# Nanobody design against a small peptidoglycan-associated lipoprotein from Paenibacillus

Target lipoprotein: MRKLLLLALLVTLITGCSSNDREKAIDYLVKNQTNDVTVIVFGDKPSERSYIIDLQKNLQYINENLRTDNPIANVSYIDVSEKQQYNLEEIFKIQTYPHIIVFEKNQIVLEAQTPDEIVRFYEKEK

Starting nanobody binder, numbered sequentially along the chain: QVQLQESGGGLVQAGGSLRLSCAASGNISSINNMGWYRQAPGKEREFVAAIFGNSRKFYADSVKGRFTISRDNAKNTVYLQMNSLKPEDTAVYYCASMSGAYWGQGTQVTVSS

Modelled complex:
């Protein structure tokens, strides 16, 4: 009984601290969105314009062909070199840039490097 | 549903300036991440500028230093200030969400030499 209570307390404390920061960061990233899908691009310097063009073209393809009834509208770019409310690089284990995270509601459904990976993800869900 | 309405296009002499506006209505949370695009007759639509959130801005090389994208959140409006206009800037200008989910109808910009 006493040993089980100590183990439960230890697991709860560790899980609670880690889960709290991650949950708060996810809520921060998706909070003001009215769409069920959120696409976030993380960069460490100004993205090249070709990447932004490619992102828009691929998302437009998805919205016209794969998600015509519920288009992806929530797209954000985060420059991790600027001060952030959360240590997003540590929380999400981001090592290379650009990096894409796709959320459906509060759940990560895809991590990617290129916009065409988002197209392939939604093509498979067809 | 979001509606986008461009305004501010017109005819201007080379070297002149115009300011385009893109007013958004409807479910406007998605307008935080907007872009301007342009299409000249017989050419593909091309990227001009984008704004993400309140401050992160991107420009095509052909317009860097001459065009400035900005926003007024109180008015739900994104602007494109176009200075030092050239005949090559002649096109229909569109505002759009960065996902391509919403597009305006376009506004004509004509730059005479």
């Amino acid at each position: 009984m006493r040993k089980l209570l100590l183990l439960a307390l230890l697991v709860t404390l560790i899980t609670g601290c880690s889960s709290n920061d991650r949950e708060k960061a996810i809520d921060y990233l998706v909070k003001n969105q009215t769409n069920d899908v959120t696409v976030i691009v993380f960069g460490d310097k100004p993205s090249e314009r070709s990447y932004i063009i490619d992102l828009q073209k691929n998302l437009q393809y998805i919205n016209e062909n794969l998600r015509t009834d519920n288009p992806i509208a929530n797209v954000s770019y985060i420059d991790v070199s600027e001060k952030q409310q959360y240590n997003l690089e540590e929380i999400f284990k981001i090592q290379t840039y650009p990096h894409i995270i796709v959320f459906e509601k509060n759940q990560i459904v895809l991590e990617a490097q290129t916009p065409d990976e988002i197209v392939r993800f939604y093509e498979k869900e067809k | 549903q979001v509606q986008l309405q461009e305004s501010g296009g017109g005819l201007v002499q080379a070297g002149g300036s115009l300011r385009l506006s893109c007013a958004a209505s409807g479910n406007i949370s998605s307008i935080n991440n907007m872009g301007w695009y342009r299409q000249a007759p017989g050419k593909e639509r091309e990227f001009v500028a984008a704004i993400f959130g309140n401050s992160r801005k991107f420009y095509a090389d052909s317009v860097k230093g001459r065009f400035t994208i900005s926003r007024d959140n109180a008015k739900n409006t994104v602007y494109l200030q176009m200075n030092s206009l050239k005949p090559e800037d002649t096109a229909v200008y569109y505002c759009a969400s960065m996902s391509g989910a919403y597009w305006g109808q376009g506004t004509q910009v004509t730059v005479s030499s």

All structures and binding outcomes here were computed rather than measured.

Candidate 1. Y59W with G100I was predicted to be harmful relative to the starting sequence, which remained the working design. In the binder's CDR3, Gly100 had grazed target Gln56, Gln60 and Asn63, whereas Ile100 packed against target Ala73. Binder Trp59 found no steady partner. Binder Phe52 and Arg56 lost their packing on target Ile52 and Pro46, respectively, suggesting that the added bulk shifted the fit.

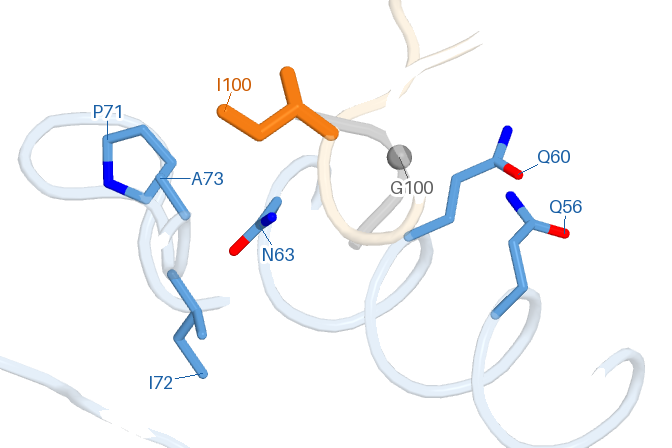
G100I beside target Gln56, Gln60, Asn63 and Ala73, with the old residue gray, the new one orange and target residues blue. These views use one predicted model apiece and draw its polar contacts as dashes; the discussion ignores those that don't recur across predictions.

Candidate 2. The calculation strongly disfavored F52Y with S99H. Binder Phe52 had rested on target Ile52, Ser76 and Tyr77, while binder Ser99 hydrogen-bonded to target Gln60, Asn63 and Ile72. No reliable complex emerged, so crowding by the added hydroxyl or imidazole was only a possible cause.

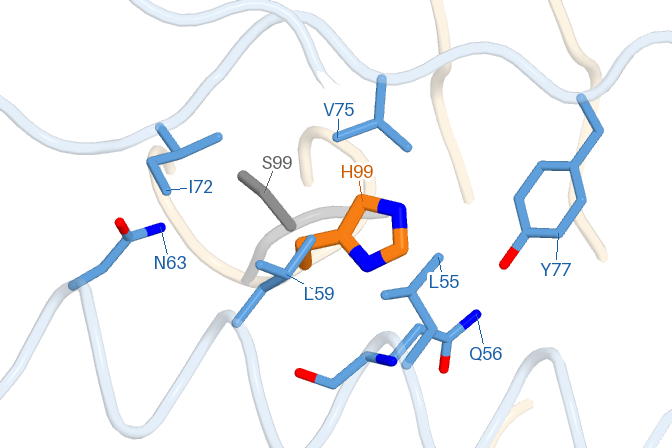
S99H among target Gln56, Leu59, Asn63 and Ile72.

Candidate 3. With S30R and F52M, the modelled interaction got much weaker. Binder Ser30 had only brushed target Ala73, whereas methionine at position 52 replaced a well-packed ring with a flexible chain. Losing that ring may have mattered, but the binder could not be placed confidently.

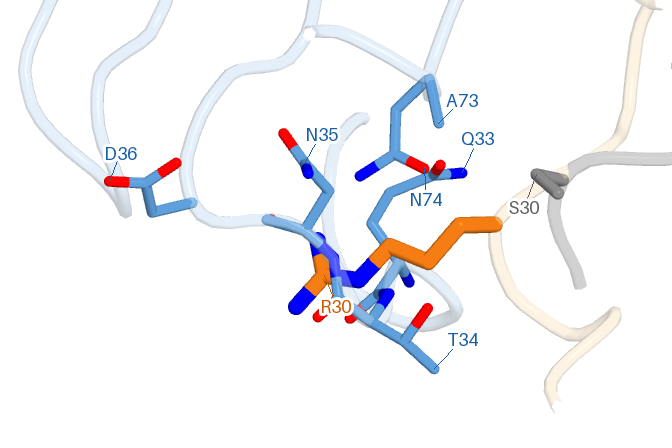
S30R, overlaid on the earlier pose, near target Thr34, Asp36 and Ala73.

Candidate 4. N27S plus G100R was predicted to be very harmful. Binder Asn27 had packed against target Thr34, and binder Gly100 lay beside the target helix bearing Gln56 and Gln60. Arginine may have been too large there, although no dependable pose was available to show it.

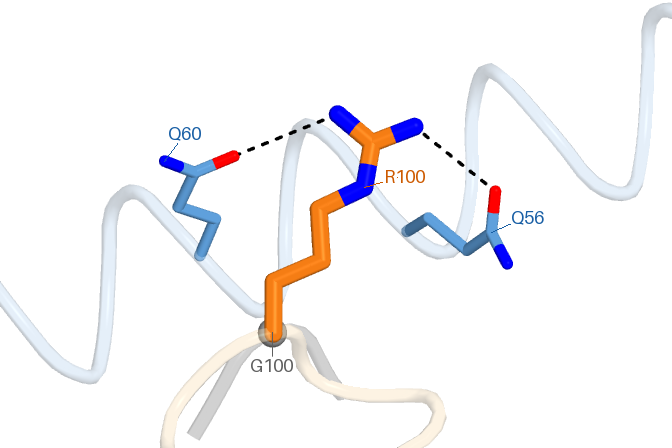
G100R beside target Gln56 and Gln60.

Candidate 5. F52V and S99V were strongly disfavored, and the binding geometry was left uncertain. Valine at binder position 52 would offer target Tyr77 less surface than phenylalanine, while at position 99 it replaced a hydrogen-bonding hydroxyl with a branched, nonpolar group.

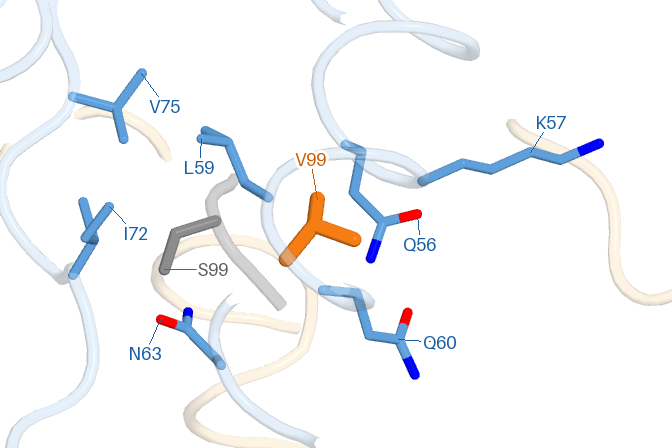
S99V, overlaid on the earlier pose, near target Leu59, Gln60, Asn63 and Ile72.

Candidate 6. S30R and A101L were strongly favored by the calculation, and both entered the working design. Binder Arg30 reached further than serine, hydrogen-bonding to target Thr34 and packing on it and Ala73. Binder Leu101 kept alanine's contact with target Pro71 and added Asn63 and Ala73. The backbone of binder Ser97 also bonded to target Gln56. Better coverage of the target's Pro71–Ala73 loop plausibly outweighed contacts lost by binder Asn27, Arg56 and Ser99, though neither replacement was tested alone.

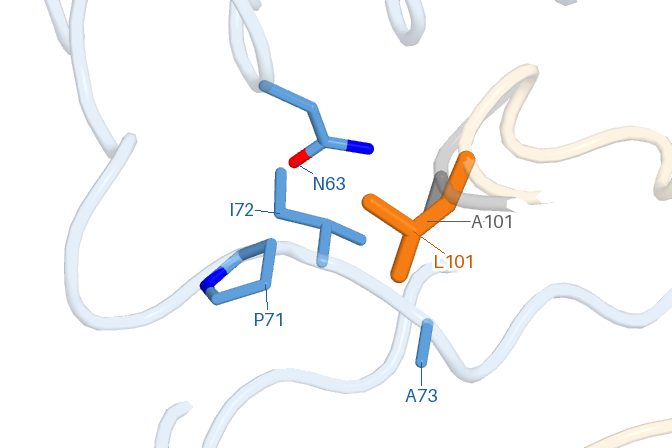
A101L beside target Asn63, Pro71, Ile72 and Ala73.

Candidate 7. S55G with F58R made the modelled interaction much weaker. Binder Ser55 had scarcely reached target Glu82, but binder Phe58 had packed on target Ser47, Ile52 and Tyr77. A charged side chain probably suited that largely hydrophobic patch poorly, although no trustworthy pose was obtained.

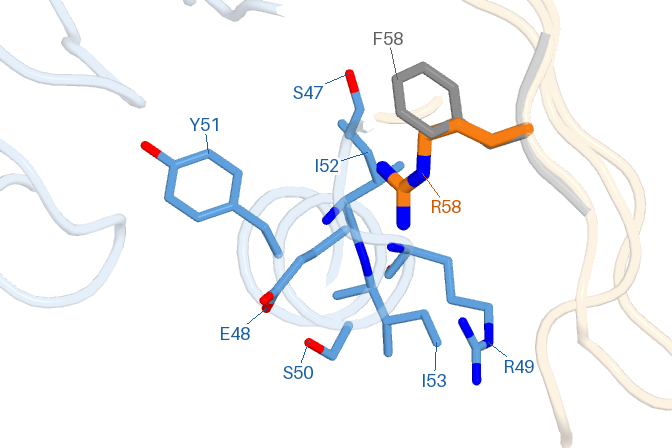
F58R, overlaid on the earlier pose, near target Ser47, Arg49 and Ile52.

Candidate 8. The calculation disfavored N32Q with N33T. Binder Gln32 exchanged asparagine's faint contacts with target Val75 and Ser76 for a hydrogen bond to target Gln33. Binder Thr33 preserved the bond to the target Val75 backbone, while binder Ser97 lost its bond to target Gln56. These changes did not clearly explain the result.

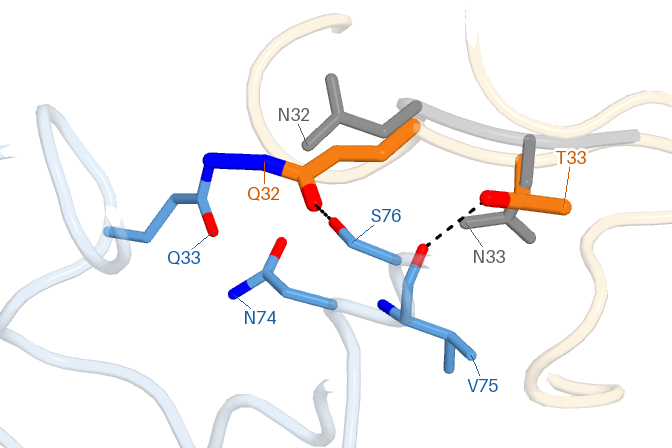
N32Q and N33T beside target Gln33, Val75 and Ser76.

Candidate 9. N33A with N54E was predicted to be helpful, and the pair was carried forward. Binder Ala33 packed against target Val75 where asparagine had hydrogen-bonded to its backbone, and binder position 54 had no steady partner before or after. Binder Phe47 gained packing on target Ile52, and binder Ser97 again lost its bond to target Gln56. A methyl group may sit comfortably against valine, but the credit could not be divided.

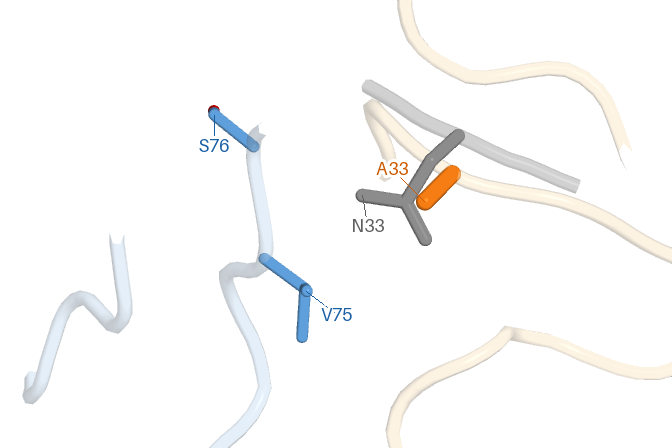
N33A beside target Val75 and Ser76.

Candidate 10. After N32S and F58L, the modelled interaction got much weaker. Binder position 32 remained marginal. Binder Leu58 kept target Ile52 and reached Arg49, but lost phenylalanine's contacts with Glu48 and Tyr77. Packing by binder Ala33, Phe47 and Phe52 changed too, suggesting that the ring had helped seat this whole face.

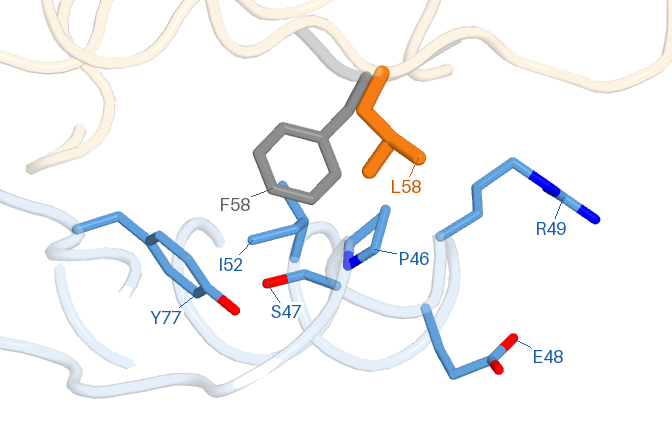
F58L among target Glu48, Arg49, Ile52 and Tyr77.

Candidate 11. S97L plus S99L was strongly disfavored. Binder Ser97 had lightly touched target Gln56, and binder Ser99 had held its backbone within hydrogen-bonding reach of target Gln60 and Asn63. Leucines may have prevented such a close approach to the helix, but their placement was unresolved.

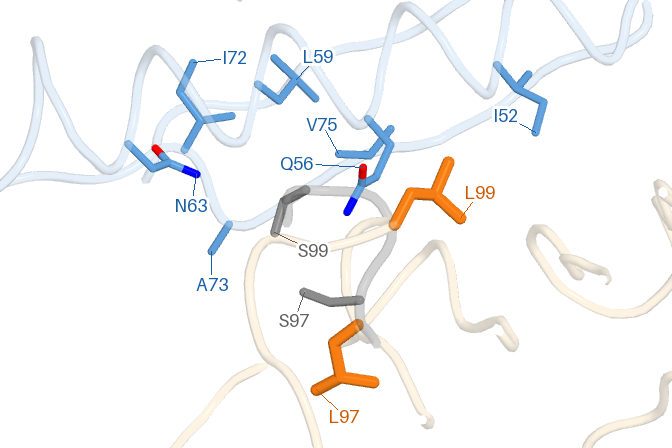
S97L and S99L, overlaid on the earlier pose, near target Gln56, Leu59 and Asn63.

Candidate 12. R30S and L101V were together predicted to be harmful. Binder Ser30 gave up arginine's packing on target Gln33. Binder Val101 retained target Pro71 and Ala73 but no longer reached Asn63, and binder Ser99 lost its backbone bond to target Gln60. Valine may have been too short to span both loop and helix.

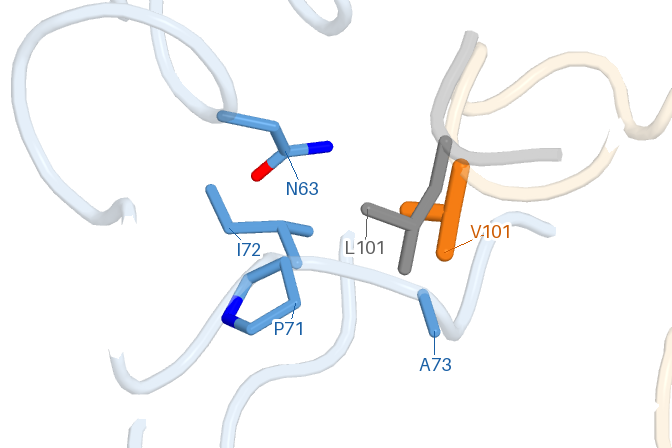
L101V beside target Asn63, Pro71 and Ala73.

Candidate 13. The calculation strongly disfavored Y59W with S99Y and gave no reliable pose. Binder Tyr59 had only skimmed target Arg49, while binder Ser99 sat closely between target Gln60, Asn63 and Ala73. As with the other larger residues tried at position 99, lack of room was a plausible cause.

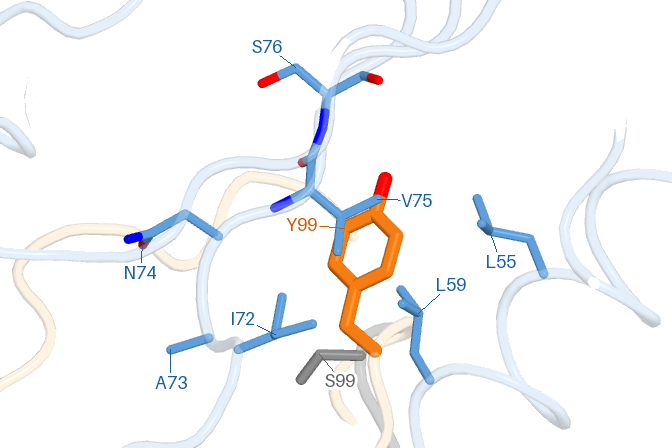
S99Y, overlaid on the earlier pose, near target Leu59, Ile72, Ala73 and Val75.

Candidate 14. R30Y with G100K greatly weakened the modelled interaction. Binder Tyr30 packed on target Thr34 instead of Gln33, and binder Lys100 lay against target Gln56 and Gln60, which glycine had hardly touched. Other contacts appeared, but binder Ala33 lost target Val75, and binder Ser99 lost its backbone bond to target Gln60 and its packing on Ala73. The new contacts may have come at the cost of displacing CDR3.

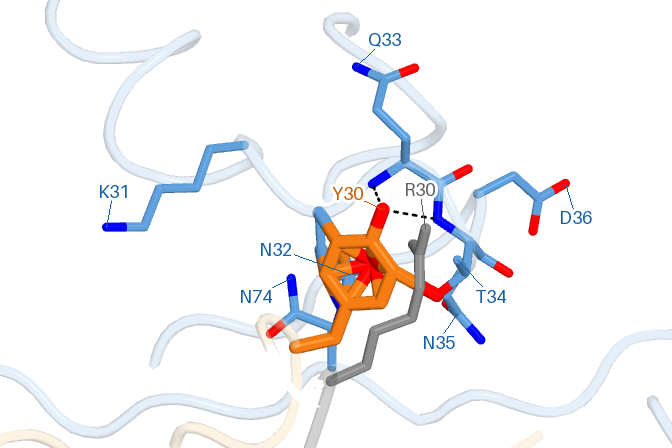
R30Y beside target Gln33, Thr34 and Asp36.

Candidate 15. R30S with R56L was predicted to be harmless but no real gain, so the working design was unchanged. Binder Ser30 packed on target Thr34 instead of Gln33. Binder Leu56 stayed against target Tyr77 but gave up arginine's salt bridges to Asp79 and Glu82. Neither arginine seemed essential, perhaps because water competes effectively for surface charges.

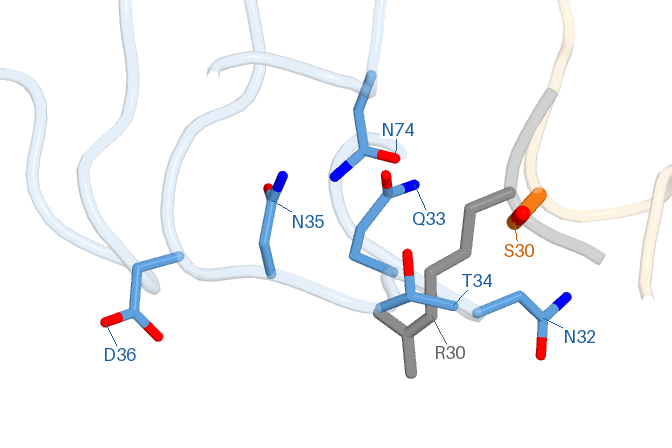
R30S beside target Gln33, Thr34 and Asp36.

Candidate 16. N32P plus F52Y was predicted to be very harmful. Binder Asn32 had loosely bordered the target's Val75–Tyr77 strand, against which binder Phe52 packed. Proline could have distorted CDR1, or tyrosine's hydroxyl could have been hard to bury, but no credible pose distinguished these explanations.

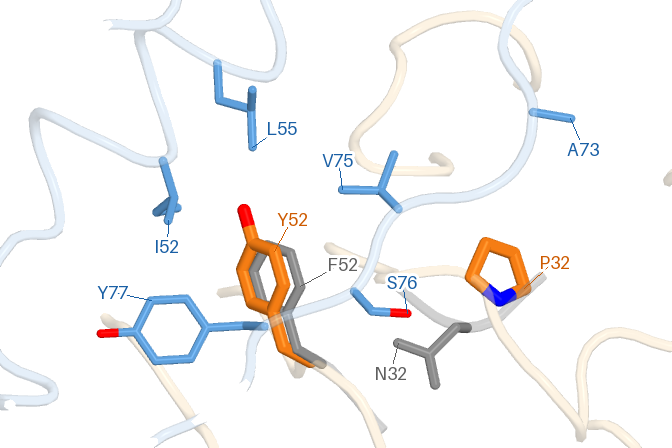
N32P and F52Y, overlaid on the earlier pose, near target Ile52, Val75, Ser76 and Tyr77.

Candidate 17. With I28T and K57T, the modelled interaction got stronger, and both joined the working design. Neither binder position steadily contacted the target before or after. Binder Arg30 gained packing on target Ala73, hinting at an indirect effect on loop shape, but the contacts did not otherwise explain the gain.

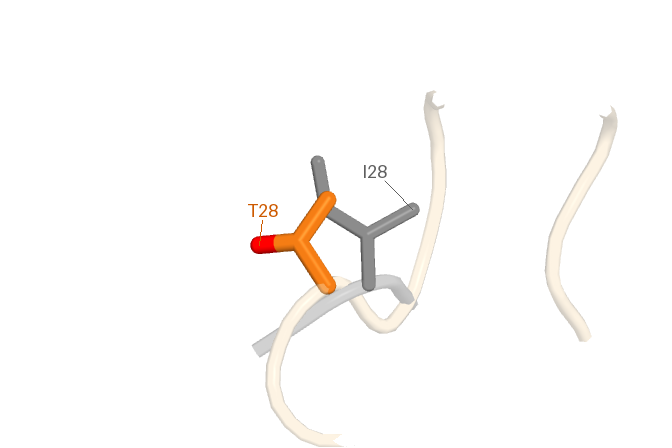
I28T, with no target residue close enough to be drawn.

Candidate 18. R30N and G100H were strongly disfavored, with no dependable complex. In the working design, binder Arg30 formed a salt bridge with target Asp36, which neutral asparagine could not reproduce. Histidine at binder position 100 may also have crowded target Gln56 and Gln60.

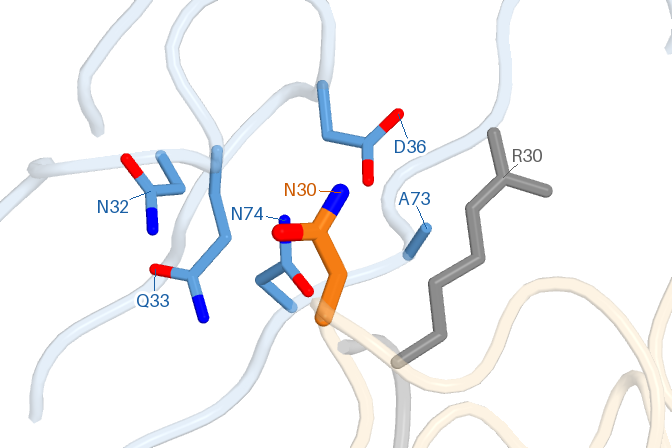
R30N, overlaid on the earlier pose, near target Gln33, Asp36 and Ala73.

Candidate 19. R30S with G100P was predicted to be very harmful, and the binder's placement was uncertain. Serine removed the charge facing target Asp36, but it had been tolerated in candidate 15. Suspicion therefore fell more on proline, which would add bulk and restrict the binder backbone beside target Gln56 and Gln60.

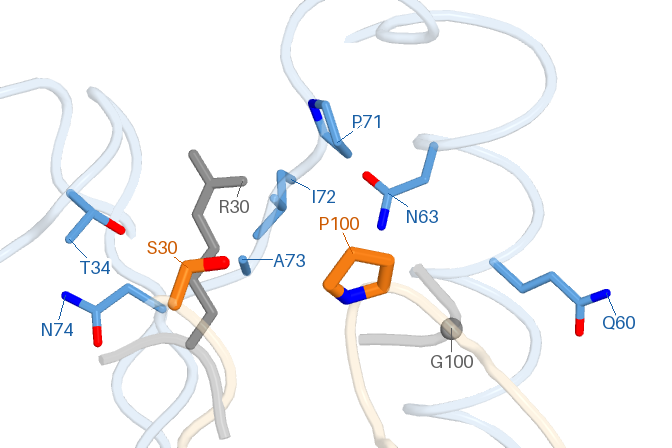
R30S and G100P near target Thr34, Gln60, Asn63 and Ala73.

The best design was candidate 17, which carried I28T, S30R, N33A, N54E, K57T and A101L. The calculation strongly favored it over the starting nanobody and modelled its interface with confidence.

Final sequence: QVQLQESGGGLVQAGGSLRLSCAASGNTSRINAMGWYRQAPGKEREFVAAIFGESRTFYADSVKGRFTISRDNAKNTVYLQMNSLKPEDTAVYYCASMSGLYWGQGTQVTVSS

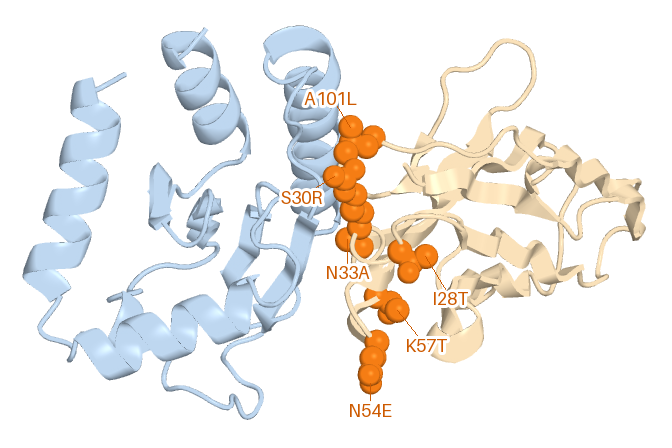
The whole final complex, with the target pale blue, the binder pale orange and side chains that differ from the start as orange spheres.

Against this target, the predictions favored phenylalanines at binder positions 52 and 58, covering target Ile52 and Tyr77. In CDR3 they favored small residues at Ser99 and Gly100, with the Ser99 backbone bonded to target Gln60 and Asn63, followed by a hydrophobic Leu101 long enough to span target Asn63, Pro71 and Ala73. A small Ala33 in the binder suited target Val75. Binder Tyr37, Phe47, Met98 and Trp103 lined the target helix, and binder Asp61 paired with target Arg49, but none of these was varied. Binder Arg30 and Arg56 met acidic target residues, yet appeared replaceable.

The predictions disfavored every candidate that enlarged binder Ser99 or Gly100 or replaced Phe52 or Phe58, even with a change as modest as F52Y. Because replacements always came in pairs, these preferences were inferred from recurring patterns.